# Side-chain swaps in an antibody against a Crp-like protein

The target is a Crp-like helix-turn-helix protein from Rhizobiaceae.

Target sequence: MTRFAMTETALIERLRSLKSKPEMTINLVDIFGPLAALNFSQDEAGAVLRALEQDGIISFTTGNRIRINKPLPA

Starting antibody Fv, numbered sequentially along each chain: VH: EVQLVQSGAEVKKPGESLKISCKGSGYTSGDPAFGWVRQMPGKGLEWMGMIDFGFDEIRYSPSFQGQVTISADKSITTAYLQWSSLKASDTAMYYCARLSQRITTRALEPWGQGTLVTVSS VL: DIVMTQTPLSSPVTLGQPASISCRSSQSLLSSSGNTYLSWLQQRPGQPPRLLIYKVSNRDSGVPDRFSGSGAGTDFTLKISRVEAEDVGVYYCMQLVQLPLTFGGGTKVEIK

Predicted complex (target, then binder):
Amino acid sequence: MTRFAMTETALIERLRSLKSKPEMTINLVDIFGPLAALNFSQDEAGAVLRALEQDGIISFTTGNRIRINKPLPA
Amino acid sequence: EVQLVQSGAEVKKPGESLKISCKGSGYTSGDPAFGWVRQMPGKGLEWMGMIDFGFDEIRYSPSFQGQVTISADKSITTAYLQWSSLKASDTAMYYCARLSQRITTRALEPWGQGTLVTVSS
Amino acid sequence: DIVMTQTPLSSPVTLGQPASISCRSSQSLLSSSGNTYLSWLQQRPGQPPRLLIYKVSNRDSGVPDRFSGSGAGTDFTLKISRVEAEDVGVYYCMQLVQLPLTFGGGTKVEIK
């Protein structure tokens, strides 16, 4: 599929592996590092995170973190 | 509200070059992705390819690889479809459409009004 | 490439009566995420295509509830519960599971 779709899949799978649930906060290092190891750049991961923020699924918080606001997409 | 406005109709001769445009407006966030679709007179819809501005990704349908060039100018949110040497068989209506790529939603919406390209001697 | 096959090619319908359009894909449209990426488009005479339904059964904004979609896997249906004059046009299914995106051959709905 498109590069956006591949990146989104990898990022959602990473958030699931961290056992992410609503109200948790996650350090972006724990997202960007593993995705970079799978050859997804920080810019690519950032684009997906901004899309998730637009949908209200996450928000960016202080300390280089995101907050999970809604259950992750299936 | 996202809207797509395409360049006007074209009447061309075989062998001439052509570049048509699709300008998006109303984007509030995210990088746009646009698809191009051909409809020959009286026929169905055919996927030509797409461009994703944020990922700098261009993908062609195998049937159109090497036949057209898809490009963009991000500064004006505009996608282009281009022929170096038109053939009579390129006579068709050409649509652009926004490609929504999110895991929760995939769709072609909205569509541009179309650009009629007529190639004849 | 995923081949999309629509039937019938033409569906003449009496005003106020139902219409049903079938779409079959050469392989499953169920993605690894659990989403089925099948859309229905409407093209009225002289107009660009318009999204009616995405992900099998979700109506796009402004689409009347007389349009409904159903199906799973490789077999999908668009129904119009009571055809109105404005529903005349060609209807296409399409898949968004993989590139290239592919369309059905279209079904012309017309009033008889």

Nothing here was measured: all structures and effects on binding are a model's predictions.

## Heavy-chain E57->N

E57, in CDR-H2, rests against target T2 and R3 and hydrogen-bonds to the R3 backbone. Asparagine here is predicted to impair binding severely. The mutant has no reliable pose, but a shorter, neutral side chain may be unable to keep that backbone bond.

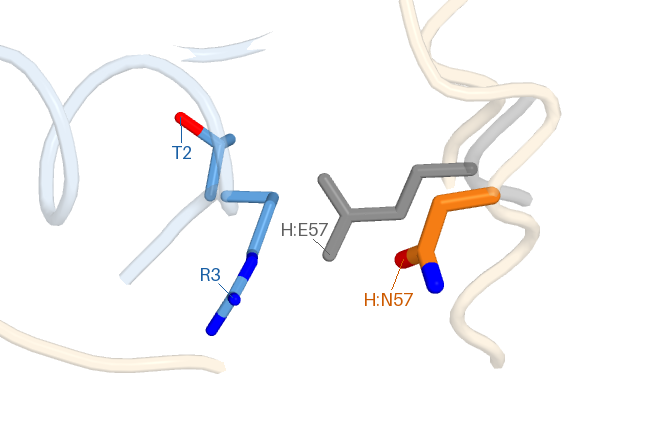
Heavy-chain E57->N beside target T2 and R3, with the old side chain gray, the new one orange and target residues blue. Each close-up shows one of several predicted models, with close polar atoms joined by dashes; the description keeps to bonds found in a majority of the models.

## Heavy-chain G30->T

G30 lies in CDR-H1 and has no lasting contact with the target. With threonine, predicted affinity increases, and the swap is carried forward. T30 makes no steady contact in this model either, so contacts do not explain the gain. Replacing a flexible glycine may help hold the loop in shape.

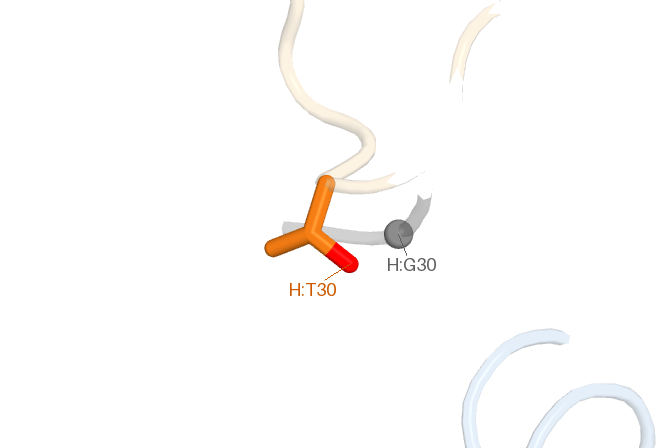
Heavy-chain G30->T, with no target residue near enough to draw.

## Heavy-chain T105->S

T105, in CDR-H3, does not consistently touch the target. Serine leaves predicted affinity about the same, and threonine stays. S105 also lacks a steady partner, while heavy-chain T28 loses a hydrogen bond to target Q54. Neither that bond nor the missing methyl group seems critical here.

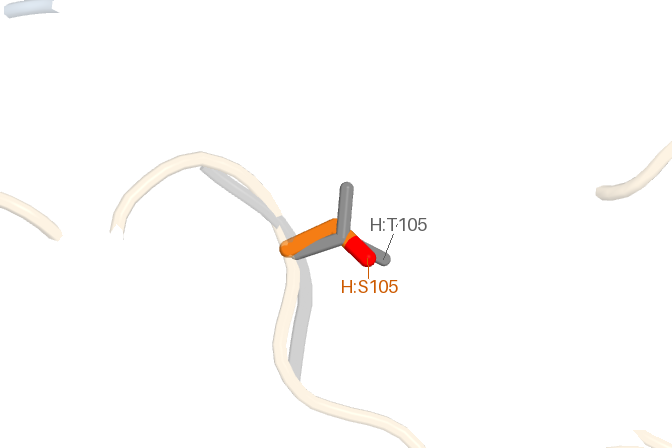
Heavy-chain T105->S, with no target residue within drawing range.

## Heavy-chain F55->V

The ring of F55, in CDR-H2, lies against target R3, F4, E44 and A47. The valine mutant is expected to be a far weaker binder. V55 still reaches target R3 and E44 but loses F4 and A47. Being hydrophobic is apparently not enough: the side chain probably needs the breadth to cover this helical surface.

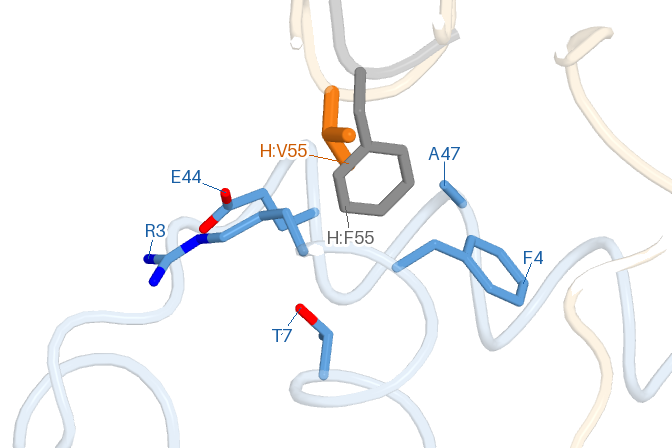
Heavy-chain F55->V among target R3, F4, T7, E44 and A47.

## Heavy-chain R106->K

R106, in CDR-H3, leans on target M1. Lysine is predicted to destabilize the complex greatly, and no dependable pose emerges. Since the positive charge is preserved, the result suggests that arginine's reach or its flat guanidinium group matters.

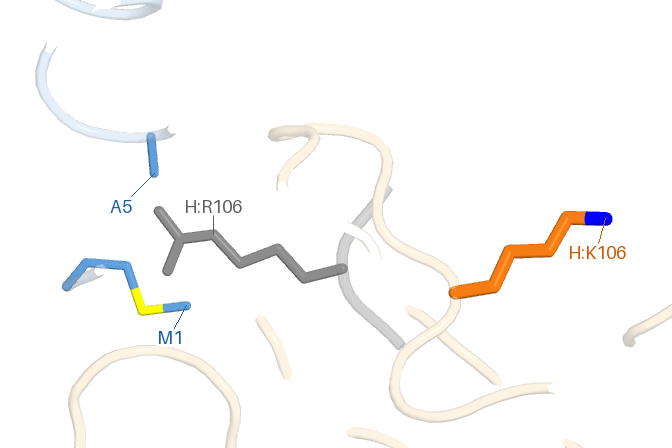
Heavy-chain R106->K laid onto the earlier design's pose, near target M1 and A5.

## Heavy-chain E109->G + light-chain D60->F

Neither heavy-chain E109, in CDR-H3, nor light-chain D60, in CDR-L2, holds a contact with the target. Together the swaps are predicted to improve binding, and both join the best design so far. The new residues make no lasting contacts either. An indirect effect on loop shape or overall charge is possible, but neither swap can be credited alone.

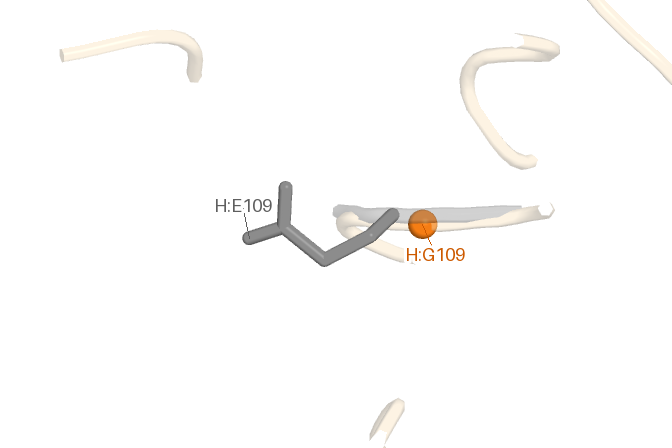
Heavy-chain E109->G, with no target residue close enough to show.

## Heavy-chain T104->N

T104, in CDR-H3, sits against target P73. Asparagine is predicted to stabilize the complex and is kept. N104 retains that contact and adds a hydrogen bond to the backbone of target A74, while heavy-chain T30 gains packing against target Q54. The amide probably has a suitable length to bond with the end of the target chain without leaving the proline.

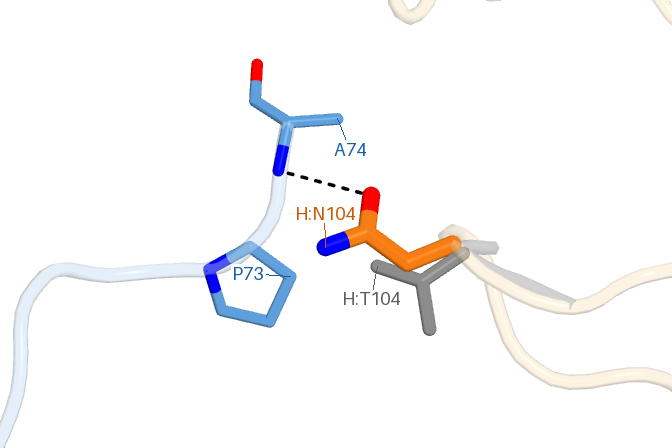
Heavy-chain T104->N next to target P73 and A74.

## Heavy-chain N104->R

Arginine now replaces the asparagine that touches target P73 and bonds to A74. This swap is expected to hurt, so N104 stays. R104 forms a salt bridge with target D55 but gives up both earlier contacts, and heavy-chain R102 stops packing against target E8. The new charge pair seems not to repay those losses, perhaps because heavy-chain R102 already pairs with the same aspartate.

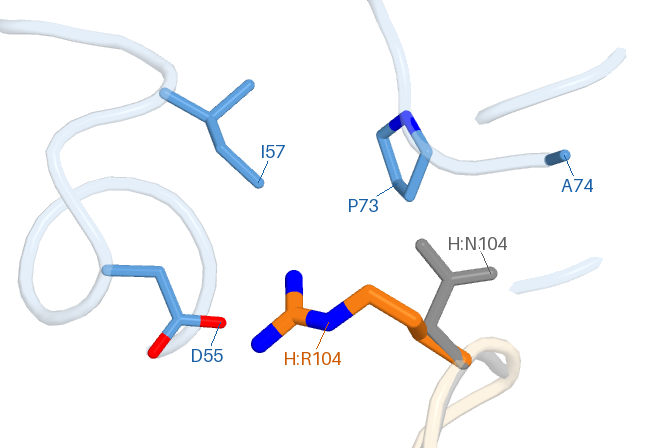
Heavy-chain N104->R with target D55, I57, P73 and A74.

## Heavy-chain R59->T + light-chain L99->I

Heavy-chain R59, in CDR-H2, hydrogen-bonds to the backbone of target M1, and light-chain L99, in CDR-L3, touches target M1 and T2. Predicted affinity decreases sharply with the pair of swaps. Threonine has no steady contact, and isoleucine keeps only M1. The hold on the target's N-terminus probably loosens, though each swap's share is unknown.

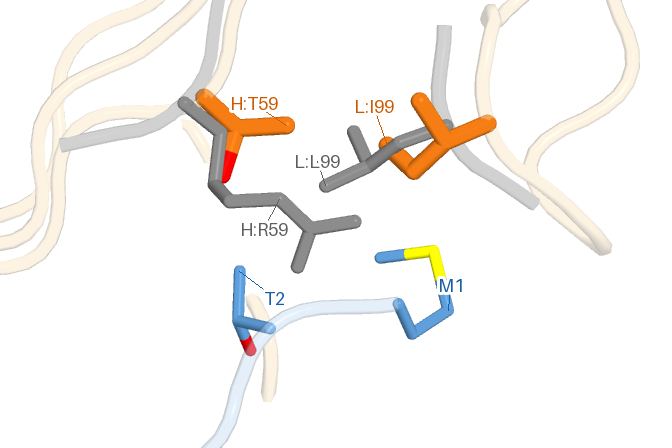
Light-chain L99->I + heavy-chain R59->T around target M1 and T2.

## Heavy-chain T30->I + R102->Y

In the best design so far, T30 touches target A51 and Q54 and hydrogen-bonds to the latter. Heavy-chain R102, in CDR-H3, lies along target F4, E8 and A51, forms salt bridges with E8 and D55, and bonds to the A51 backbone. The double mutant is expected to be a much weaker binder and cannot be placed with confidence. Isoleucine lacks threonine's hydroxyl and tyrosine lacks arginine's charge, so either could contribute.

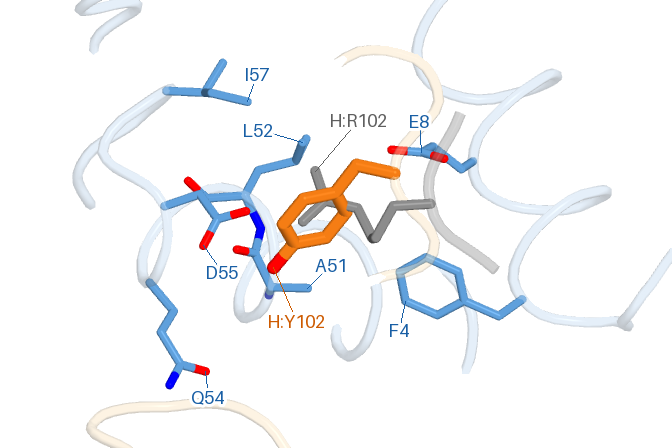
Heavy-chain R102->Y amid target F4, E8, A51, L52, Q54, D55 and I57.

## Light-chain L99->Y

This time the leucine against target M1 and T2 changes alone. Tyrosine is predicted to impair binding heavily. Y99 touches only T2. Heavy-chain R59 gains packing against target T2, but heavy-chain T30, M50 and E57 lose theirs against target Q54, T2 and R3, respectively. The ring may fit this spot poorly, disturbing contacts well beyond its own.

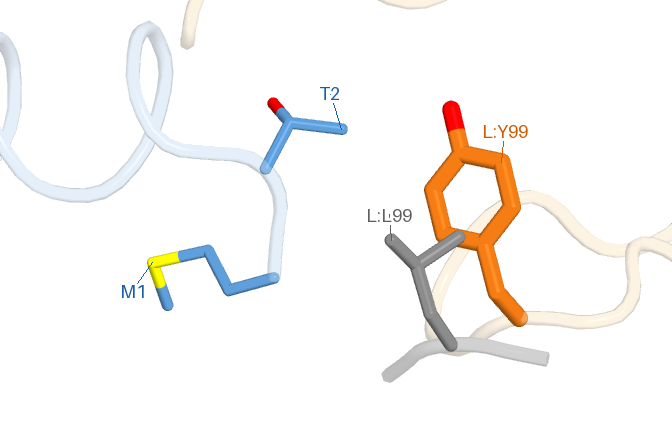
Light-chain L99->Y beside target M1 and T2.

## Heavy-chain F55->D

F55 currently covers target R3, F4, T7, E44 and A47. Aspartate is predicted to destabilize the complex severely, leaving no trustworthy pose. As with valine, losing the broad ring is a likely cause, and a negative charge near target E44 may add repulsion.

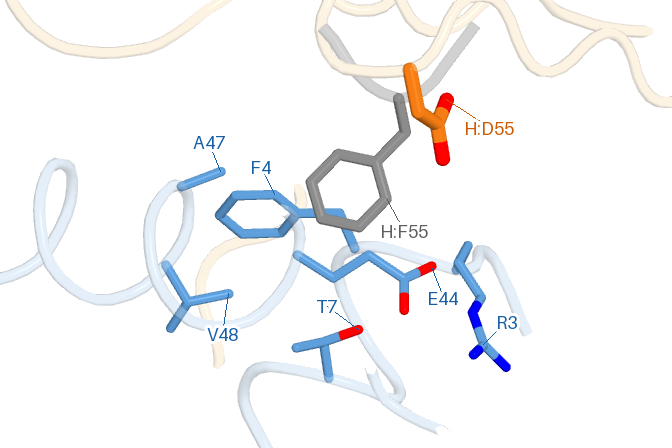
Heavy-chain F55->D laid onto the earlier design's pose, with target R3, F4, T7, E44, A47 and V48.

## Heavy-chain R102->I + I103->F

R102 pairs with target E8 and D55. Its CDR-H3 neighbour I103 touches target E8, P73 and A74 and bonds to E8 through its own backbone. These swaps are expected to hurt badly. The pose shifts: I102 meets target F4, A51, L52 and D55, while F103 keeps the backbone bond and spreads over target E8, I12, L52, I57, L72 and P73.

Heavy-chain D31 and T105 gain polar links to target R50 and D55, respectively, while heavy-chain T30 and M50 lose contacts. The added hydrophobic packing apparently cannot make up for the lost salt bridges and altered pose, though the two swaps cannot be judged separately.

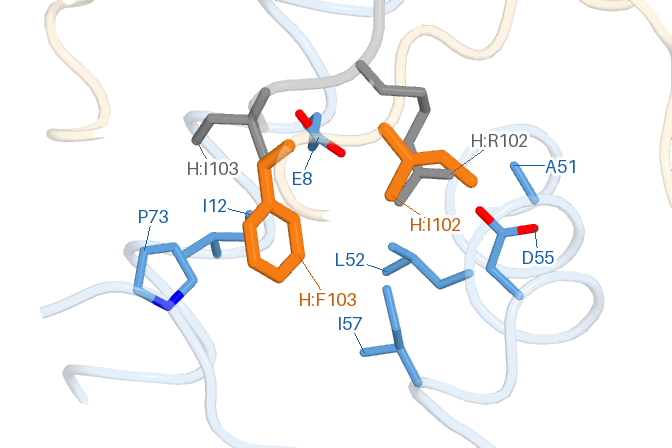
Heavy-chain I103->F + R102->I among target E8, I12, A51, L52, D55, I57 and P73.

## Heavy-chain R106->W

Tryptophan takes the place of the arginine resting on target M1. Predicted affinity decreases steeply. W106 touches target A5 instead. Heavy-chain R102 loses its packing against target E8, heavy-chain N104 its bond to target A74, and light-chain L99 its contact with target M1. Taken with the lysine mutant, this suggests that neither charge nor a flat surface alone can stand in for arginine.

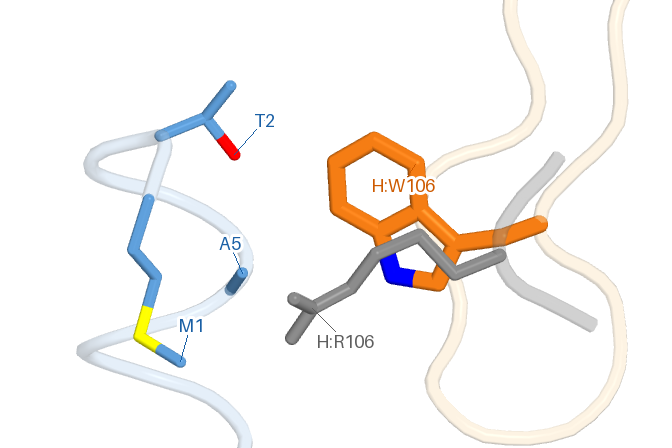
Heavy-chain R106->W near target M1, T2 and A5.

## Heavy-chain M50->D + F55->Y

M50, in CDR-H2, rests on target T2, while heavy-chain F55 spans the patch around target F4 and A47. The pair is predicted to impair binding greatly, and the mutant's pose is uncertain. Burying an aspartate may be costly, or tyrosine's hydroxyl may crowd the patch. Whether tyrosine alone would be tolerated remains open.

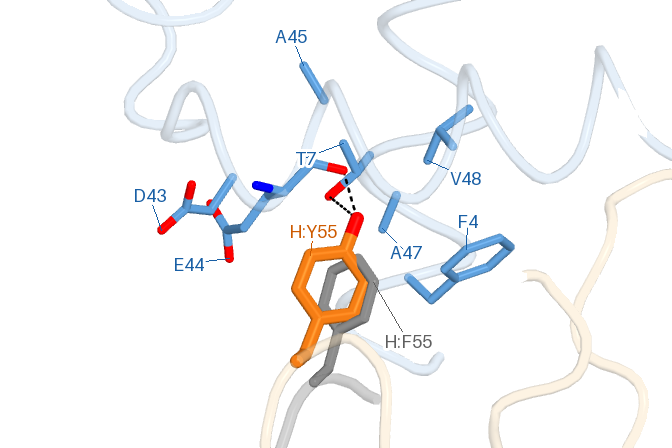
Heavy-chain F55->Y with target F4, T7, D43, E44, A45, A47 and V48.

## Heavy-chain R102->N

Here the arginine bridging target E8 and D55 changes on its own. The mutant is expected to be a far weaker binder, with no reliable pose. Asparagine is polar but short and neutral, so it probably cannot engage both acids. Tyrosine and isoleucine, tried here earlier, also lack the charge.

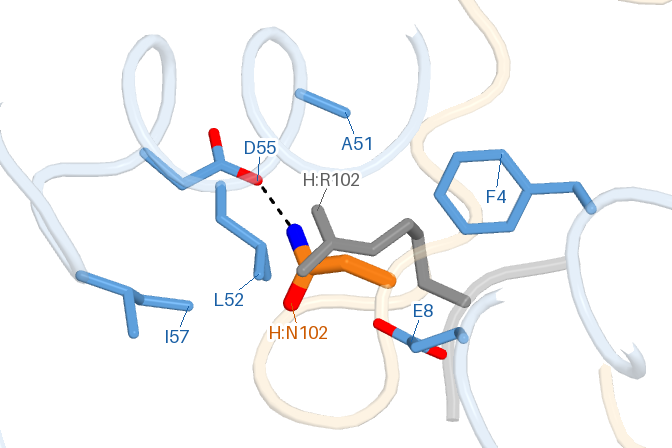
Heavy-chain R102->N amid target F4, E8, A51, L52, D55 and I57.

## Heavy-chain G109->D

G109, in CDR-H3, has no regular partner on the target. With aspartate, predicted affinity is essentially unchanged, and glycine stays. D109 finds no steady partner either, and heavy-chain T30 stops packing against target Q54. Tolerance of an acid here suggests that removing this position's charge does not explain the earlier gain.

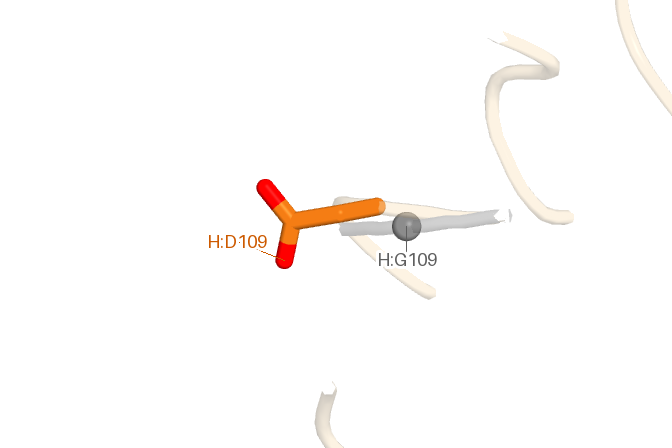
Heavy-chain G109->D, with no target residue near enough to appear.

## The resulting design and what the predictions favor

The best design overall carries heavy-chain G30->T + T104->N + E109->G and light-chain D60->F. It is expected to be a far stronger binder than the start, and its interface is modelled with moderate confidence.

Final sequence: VH: EVQLVQSGAEVKKPGESLKISCKGSGYTSTDPAFGWVRQMPGKGLEWMGMIDFGFDEIRYSPSFQGQVTISADKSITTAYLQWSSLKASDTAMYYCARLSQRINTRALGPWGQGTLVTVSS VL: DIVMTQTPLSSPVTLGQPASISCRSSQSLLSSSGNTYLSWLQQRPGQPPRLLIYKVSNRFSGVPDRFSGSGAGTDFTLKISRVEAEDVGVYYCMQLVQLPLTFGGGTKVEIK

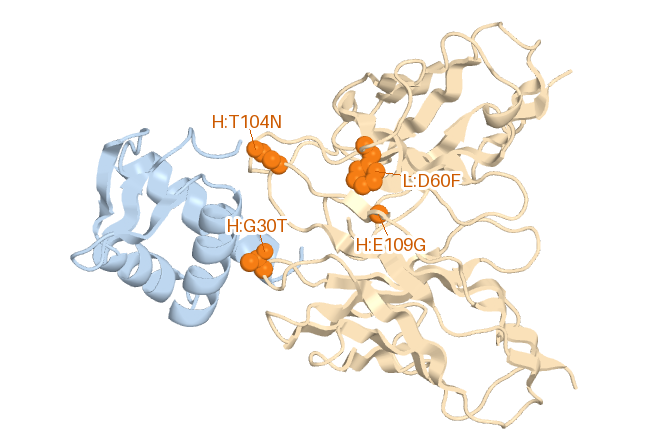
The whole final complex, with the target pale blue, the antibody pale orange and side chains that differ from the start as orange spheres.

Against the target's helices, the predictions favor a long, positive arginine at heavy-chain 102 to pair with target E8 and D55, and a broad phenylalanine ring at heavy-chain 55 to cover target F4 and A47. Nearby, they favor asparagine at heavy-chain 104 for the backbone of target A74, and threonine over glycine at heavy-chain 30.

Around the target's first three residues, they favor glutamate at heavy-chain 57, arginine at heavy-chain 106 and leucine at light-chain 99. Heavy-chain M50, R59 and I103 and light-chain F60 are reasonable to keep, though each was changed only in a pair. Heavy-chain 105 and 109 tolerate the single swaps tried.

The predictions disfavor neutralizing heavy-chain 102, shrinking heavy-chain 55 or 57, and placing arginine at heavy-chain 104 or bulky rings at heavy-chain 106 or light-chain 99. Even a conservative swap, such as lysine at heavy-chain 106, can carry a large predicted cost.